User: The target is a PTS EIIB type-3 domain-containing protein from Bacillota, and the binder is an 80-residue minibinder.

Target sequence: MKILILCATGTSSNIVVESVKKAVGDLNIKIAAKGIEEIEDNVESCDLILLGPQIKYKLETVQKVVEDKNIPVGIIDSMDYGLCRGEEILNKAIQLISLFKGE

Starting binder: SEQRPRRKAADLAARVEAEGIDEDEALALFWALYDQFIQEGIDGAPRPPSADEKIEIHMAVFRAMFPGFERMMRIVAAQQ

In silico complex, binder last:
Amino acid sequence: MKILILCATGTSSNIVVESVKKAVGDLNIKIAAKGIEEIEDNVESCDLILLGPQIKYKLETVQKVVEDKNIPVGIIDSMDYGLCRGEEILNKAIQLISLFKGE
Amino acid sequence: SEQRPRRKAADLAARVEAEGIDEDEALALFWALYDQFIQEGIDGAPRPPSADEKIEIHMAVFRAMFPGFERMMRIVAAQQ
């Protein structure tokens, strides 16, 4: 399972991404964190794309870039981001992947 | 201290209302300001903070800015 997190570069995004990686622990889940301009190089074998709240306005752009690849795109909740809820972010991500596959 | 992040978040909410800034731009502005204060908190520490201490700074800044964030989101929702 691979989750691609797209976020603006900055100190807060690094901290939040590290909290998600900590929640992964020993699970077989890969977390990649990239800028939006790196999306095409990083979507291979990707099960979910998550947008940081600071780039929520890019949702339609990202959806268009991956529209032919059957990859779900979600947005990290602002409260989860602000409170560094890495486990909640991960749990919601797994739920989105499961929901998408169960269609 | 937490006074400056709190005041700046309130100032942003007031600006969003006065200028009719849409949700997407308001969120971009808020999280840029938030990131600035996190960096200031890290830079102002008496020694380089640990990973856990960085998380604490992150959460403290968010708690200080949350009243302004909540007000801003209500304003944006009312404009839709």

What is the site like?

Reply: It is mostly helical. The target offers a polar spot at Thr11 and Ser12, a hydrophobic patch around Met79, Gly82 and Leu83, and charges at Lys22 and Lys56. Binder helices 2 and 3 cover it. All structures and binding changes here are computed for each variant, not measured.

User: Call the best design so far the baseline. Binder Ile55, on helix 3, touches target Cys84. Does methionine in place of Ile55 gain or lose affinity?

Reply: Neither; predicted affinity is about the same, so the baseline stays. Methionine reaches target Ile15 as well as Cys84, to no evident benefit.

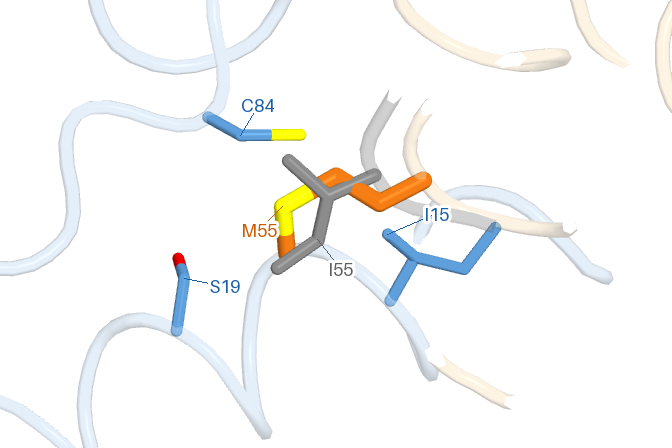
Methionine (orange) in place of Ile55 (gray), with target Ile15, Ser19 and Cys84 in blue. In every panel, a dashed line is a polar contact in that particular model; the description keeps to bonds found in a majority of the models.

User: Binder Asp35, on helix 2, touches target Gly10 and hydrogen-bonds to the Thr11 and Ser12 backbone and the Ser12 side chain. How does serine in place of Asp35 fare?

Reply: It probably falls far short of the baseline. The mutant has no reliable modelled placement; serine may lack the reach and charge for those bonds.

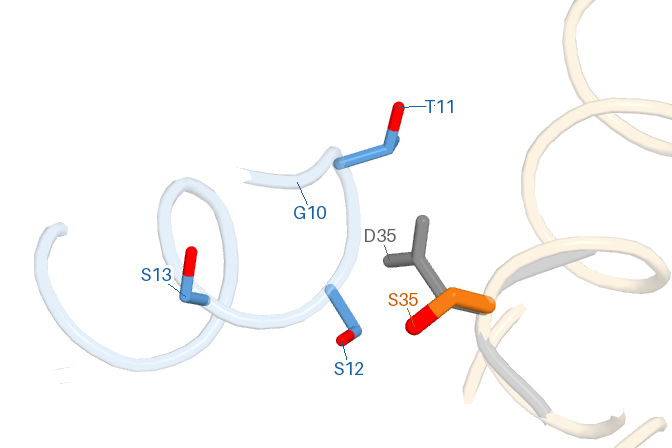
Serine in place of Asp35, overlaid on the earlier pose beside target Gly10 to Ser13.

User: Binder Phe62, on helix 3, covers target Met79, Gly82 and Leu83. Does arginine in place of Phe62 tighten or loosen the complex?

Reply: It greatly loosens the modelled complex, leaving the arrangement uncertain. Burying a charge in this hydrophobic patch is probably costly.

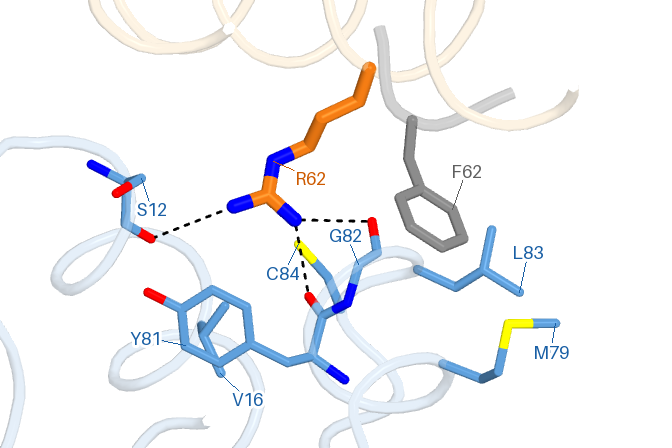
Arginine in place of Phe62, near target Met79, Gly82 and Leu83.

User: Binder Phe66, a turn further along, touches target Met79. With arginine in place of Phe66, do we lose affinity?

Reply: No, predicted affinity rises, and this mutant becomes the baseline. Arginine keeps the contact, and binder Phe69 now meets Met79 too. Perhaps arginine's carbon chain supplies the packing while its charged tip stays in water.

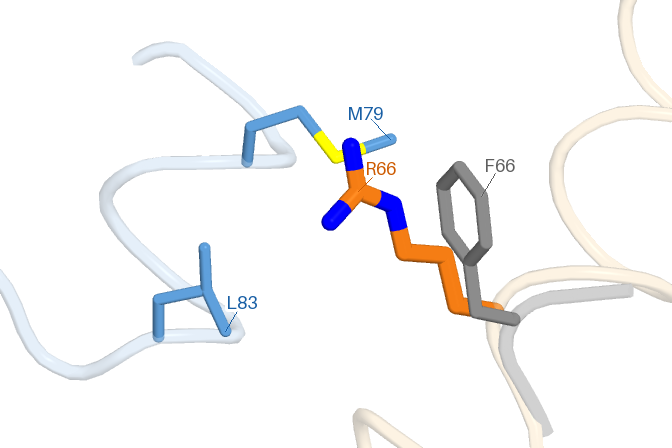
Arginine in place of Phe66, with target Met79 and Leu83.

User: Binder Ala28, on helix 2, only grazes target Gln54. Does glutamine in place of Ala28 gain or lose affinity?

Reply: It gains predicted affinity and joins Arg66 in the baseline. Glutamine rests against target Tyr57, apparently spanning a gap that alanine cannot.

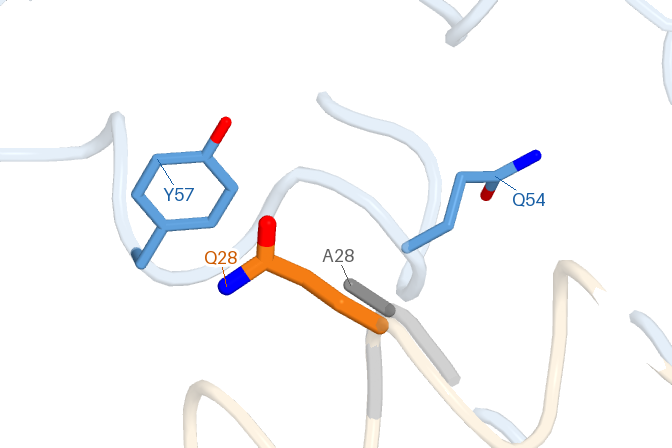
Glutamine in place of Ala28, with target Gln54 and Tyr57.

User: How does valine in place of Phe62, the ring over target Met79, Gly82 and Leu83, affect the binder?

Reply: It probably underperforms the baseline by a wide margin. Valine reaches only Leu83, and binder Asp24 and Gln28 lose target Tyr57. Being hydrophobic seems insufficient without the ring's size.

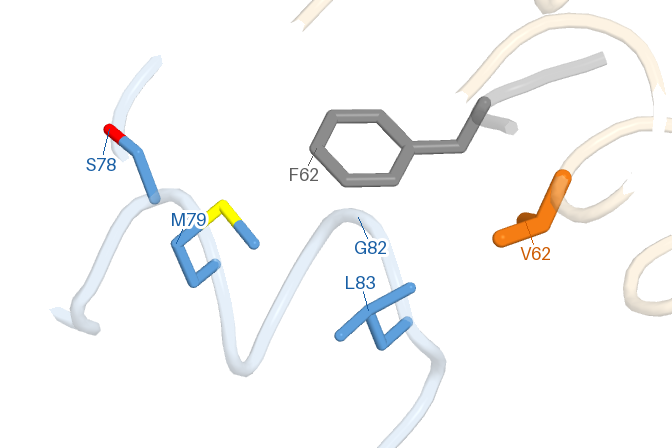
Valine in place of Phe62, with target Met79, Gly82 and Leu83.

User: Binder Trp31, on helix 2, lies against target Pro53, Gln54, Ser78, Tyr81 and Gly82. Does phenylalanine in place of Trp31 tighten or loosen the complex?

Reply: Neither; modelled binding is about the same, and tryptophan stays. The smaller ring retains Pro53, Gln54 and Tyr81, which may be the contacts that matter most.

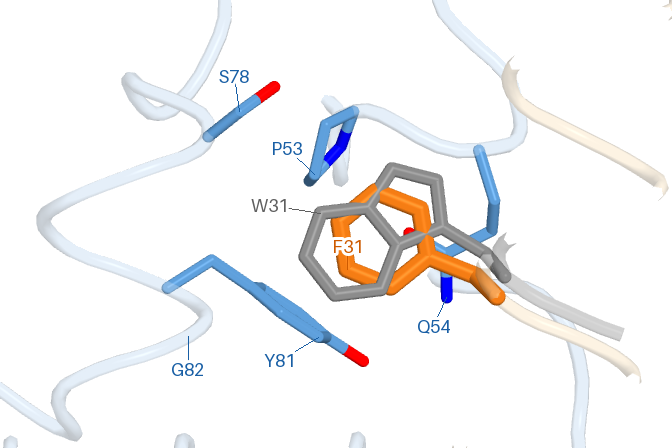
Phenylalanine in place of Trp31, with target Pro53, Gln54 and Tyr81.

User: Binder Leu27, on helix 2, just brushes target Pro53, Lys56 and Ser78. With lysine in place of Leu27, do we lose affinity?

Reply: Yes, predicted affinity falls. The new lysine sits close to target Lys56, so the positive charges likely repel.

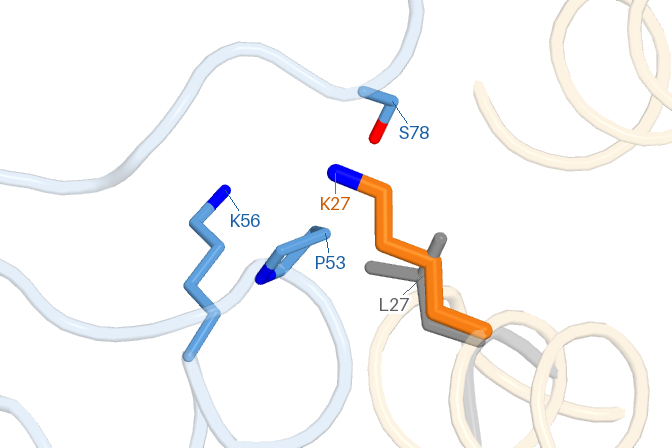
Lysine in place of Leu27, with target Pro53, Lys56 and Ser78.

User: In the current baseline, binder Asp35 hydrogen-bonds to the backbone and side chain of target Ser12. Does asparagine in place of Asp35 gain or lose affinity?

Reply: It loses predicted affinity. Asparagine keeps those bonds and adds one to the target's Thr11 backbone, so the contacts don't explain it. Charge may, since backbone NH groups at the start of a helix, as here, favor a negative partner.

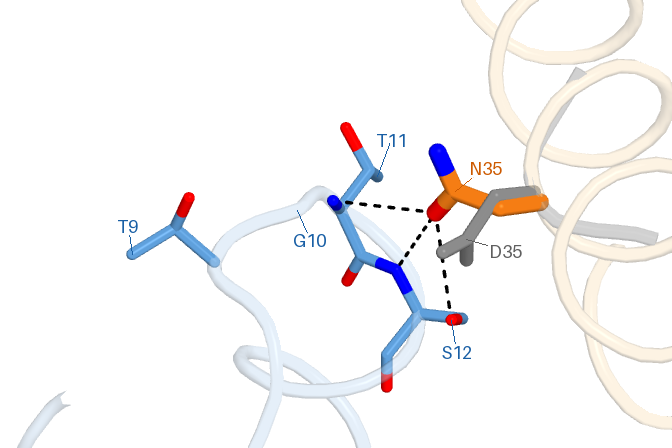
Asparagine in place of Asp35, with target Thr9 to Ser12.

User: Binder Ile55 now touches target Ile15 and Cys84. What is the effect of arginine in place of Ile55?

Reply: It probably matches the baseline, which stays. Arginine keeps Ile15 but gives up Cys84, suggesting a tolerant position.

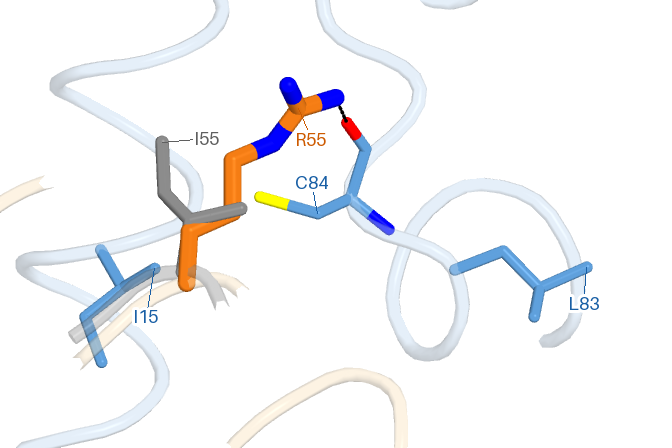
Arginine in place of Ile55, with target Ile15, Leu83 and Cys84.

User: Binder Trp31 spans the target surface around Pro53 and Tyr81. Does aspartate in place of Trp31 tighten or loosen the complex?

Reply: It is predicted to loosen it severely, and no dependable arrangement emerges. A short, charged side chain presumably cannot replace the packing that either aromatic ring provides.

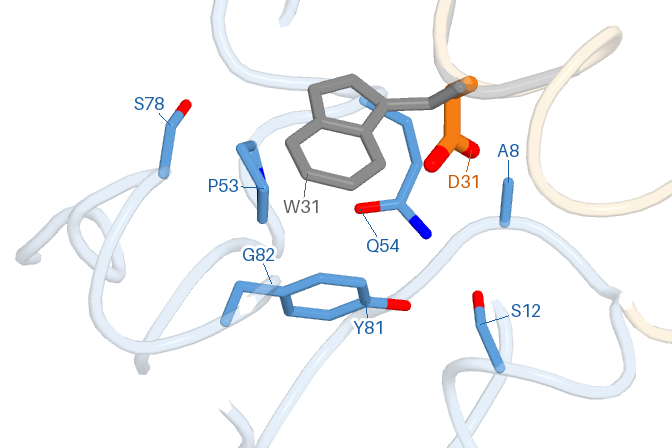
Aspartate in place of Trp31, overlaid on the earlier pose near target Pro53, Gln54 and Tyr81.

User: With leucine in place of Asp35, the binder's hydrogen-bond partner for target Ser12, do we lose affinity?

Reply: Yes, predicted affinity falls steeply. Leucine only skims target Thr11 and Gln54, and binder Tyr34 and Ile38 lose Ser12. Its nonpolar side chain likely leaves the target's backbone donors unsatisfied.

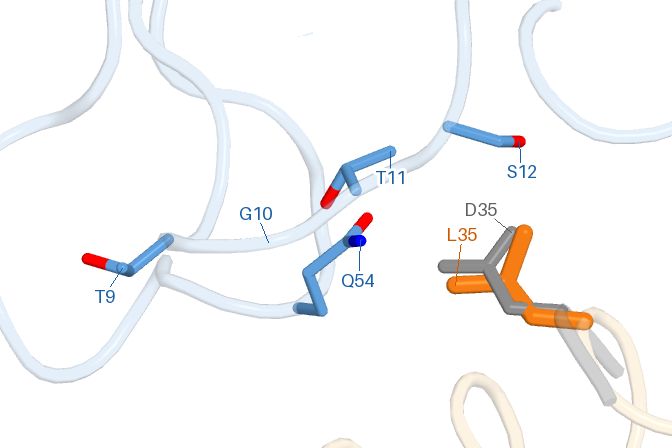
Leucine in place of Asp35, with target Thr11, Ser12 and Gln54.

User: Binder Phe62 still covers target Met79, Gly82 and Leu83. Does glutamine in place of Phe62 gain or lose affinity?

Reply: It loses a great deal of predicted affinity, and the binder cannot be placed with confidence. Like the arginine and valine mutants, it suggests this patch needs a large nonpolar partner.

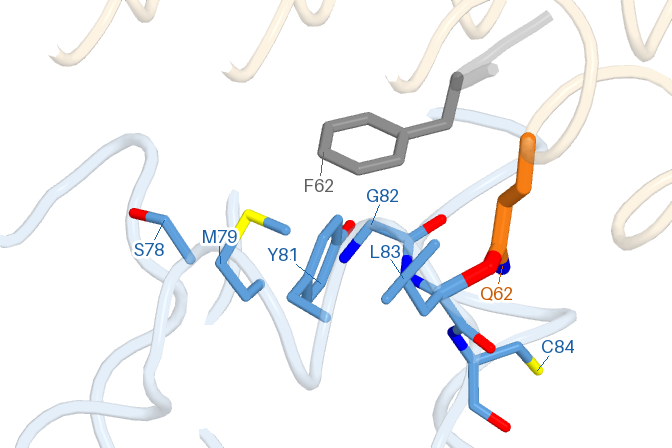
Glutamine in place of Phe62, with target Met79, Gly82 and Leu83.

User: Binder Lys54, on helix 3, leans on target Ile15. How does glutamate in place of Lys54 fare?

Reply: It probably underperforms the baseline. The Ile15 contact survives, but binder Asp35 loses its bond to the target's Ser12 backbone, and binder His58 loses target Val16. The Arg55 mutant loses those too without penalty, so the charge reversal may be responsible.

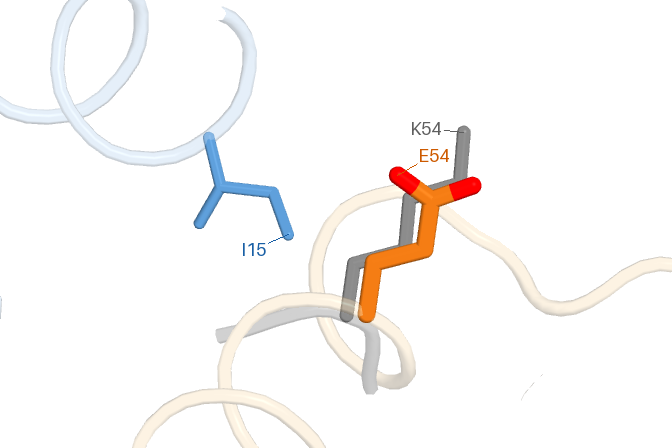
Glutamate in place of Lys54, with target Ile15.

User: Binder Tyr34, on helix 2, rests on target Ser12. Does glutamine in place of Tyr34 tighten or loosen the complex?

Reply: It greatly tightens the modelled complex and enters the baseline. Binder Gln34 and His58 both hydrogen-bond to Ser12, while binder Asp35 trades its bond to that side chain for one to the target's Thr11 backbone. The slimmer amide seems to allow a better polar network.

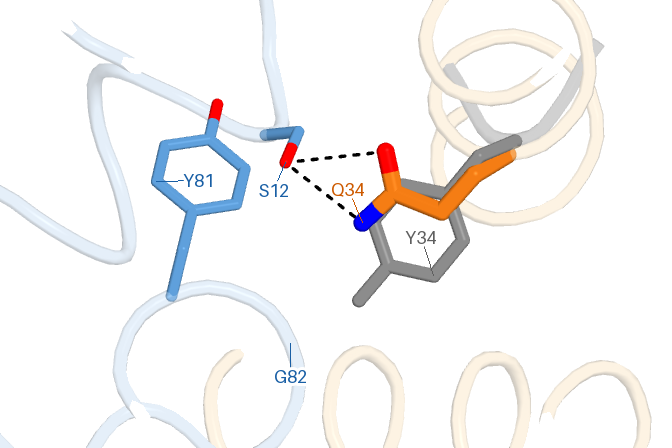
Glutamine in place of Tyr34, with target Ser12, Tyr81 and Gly82.

User: Binder Lys8, on helix 1, has no lasting contact with the target. With arginine in place of Lys8, do we lose affinity?

Reply: No, predicted affinity is kept, and the baseline stays. Arginine also makes no consistent contact, which probably explains the indifference.

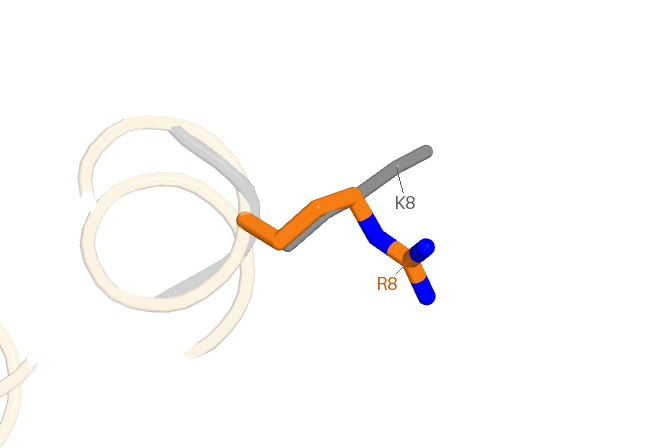
Arginine in place of Lys8, with no target residue near enough to show.

User: Which design is best overall?

Reply: The one carrying the Gln28, Gln34 and Arg66 mutations. It is predicted to bind far better than the start, with a confidently modelled interface.

Final binder: SEQRPRRKAADLAARVEAEGIDEDEALQLFWALQDQFIQEGIDGAPRPPSADEKIEIHMAVFRAMRPGFERMMRIVAAQQ

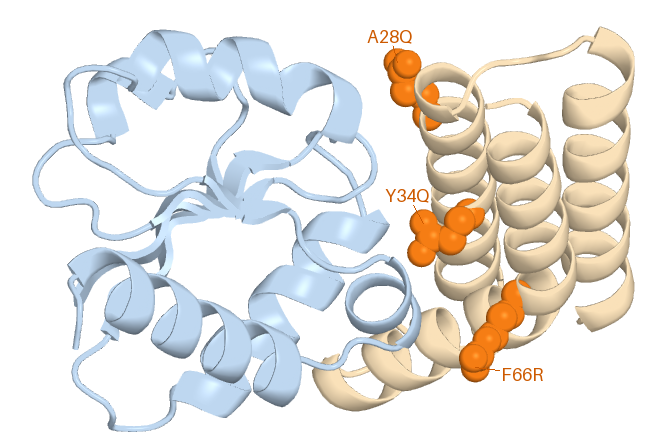
The final complex, with the target pale blue, the binder pale orange and the changed side chains as orange spheres.

User: What does this target want from a binder?

Reply: The predictions favor a polar network beside aromatic packing. At target Thr11 and Ser12, they favor binder Asp35 supported by Gln34 and His58. They favor binder Phe62 over the target's Met79, Gly82 and Leu83, and tryptophan or phenylalanine at binder position 31 against target Pro53 and Tyr81. Binder Gln28 on target Tyr57 and binder Arg66 on target Met79 add to predicted binding, while position 55 accepts several long side chains.

They disfavor serine, leucine or even asparagine at binder position 35, small or polar replacements at 62, aspartate at 31, glutamate at 54, and a positive charge at 27 beside target Lys56.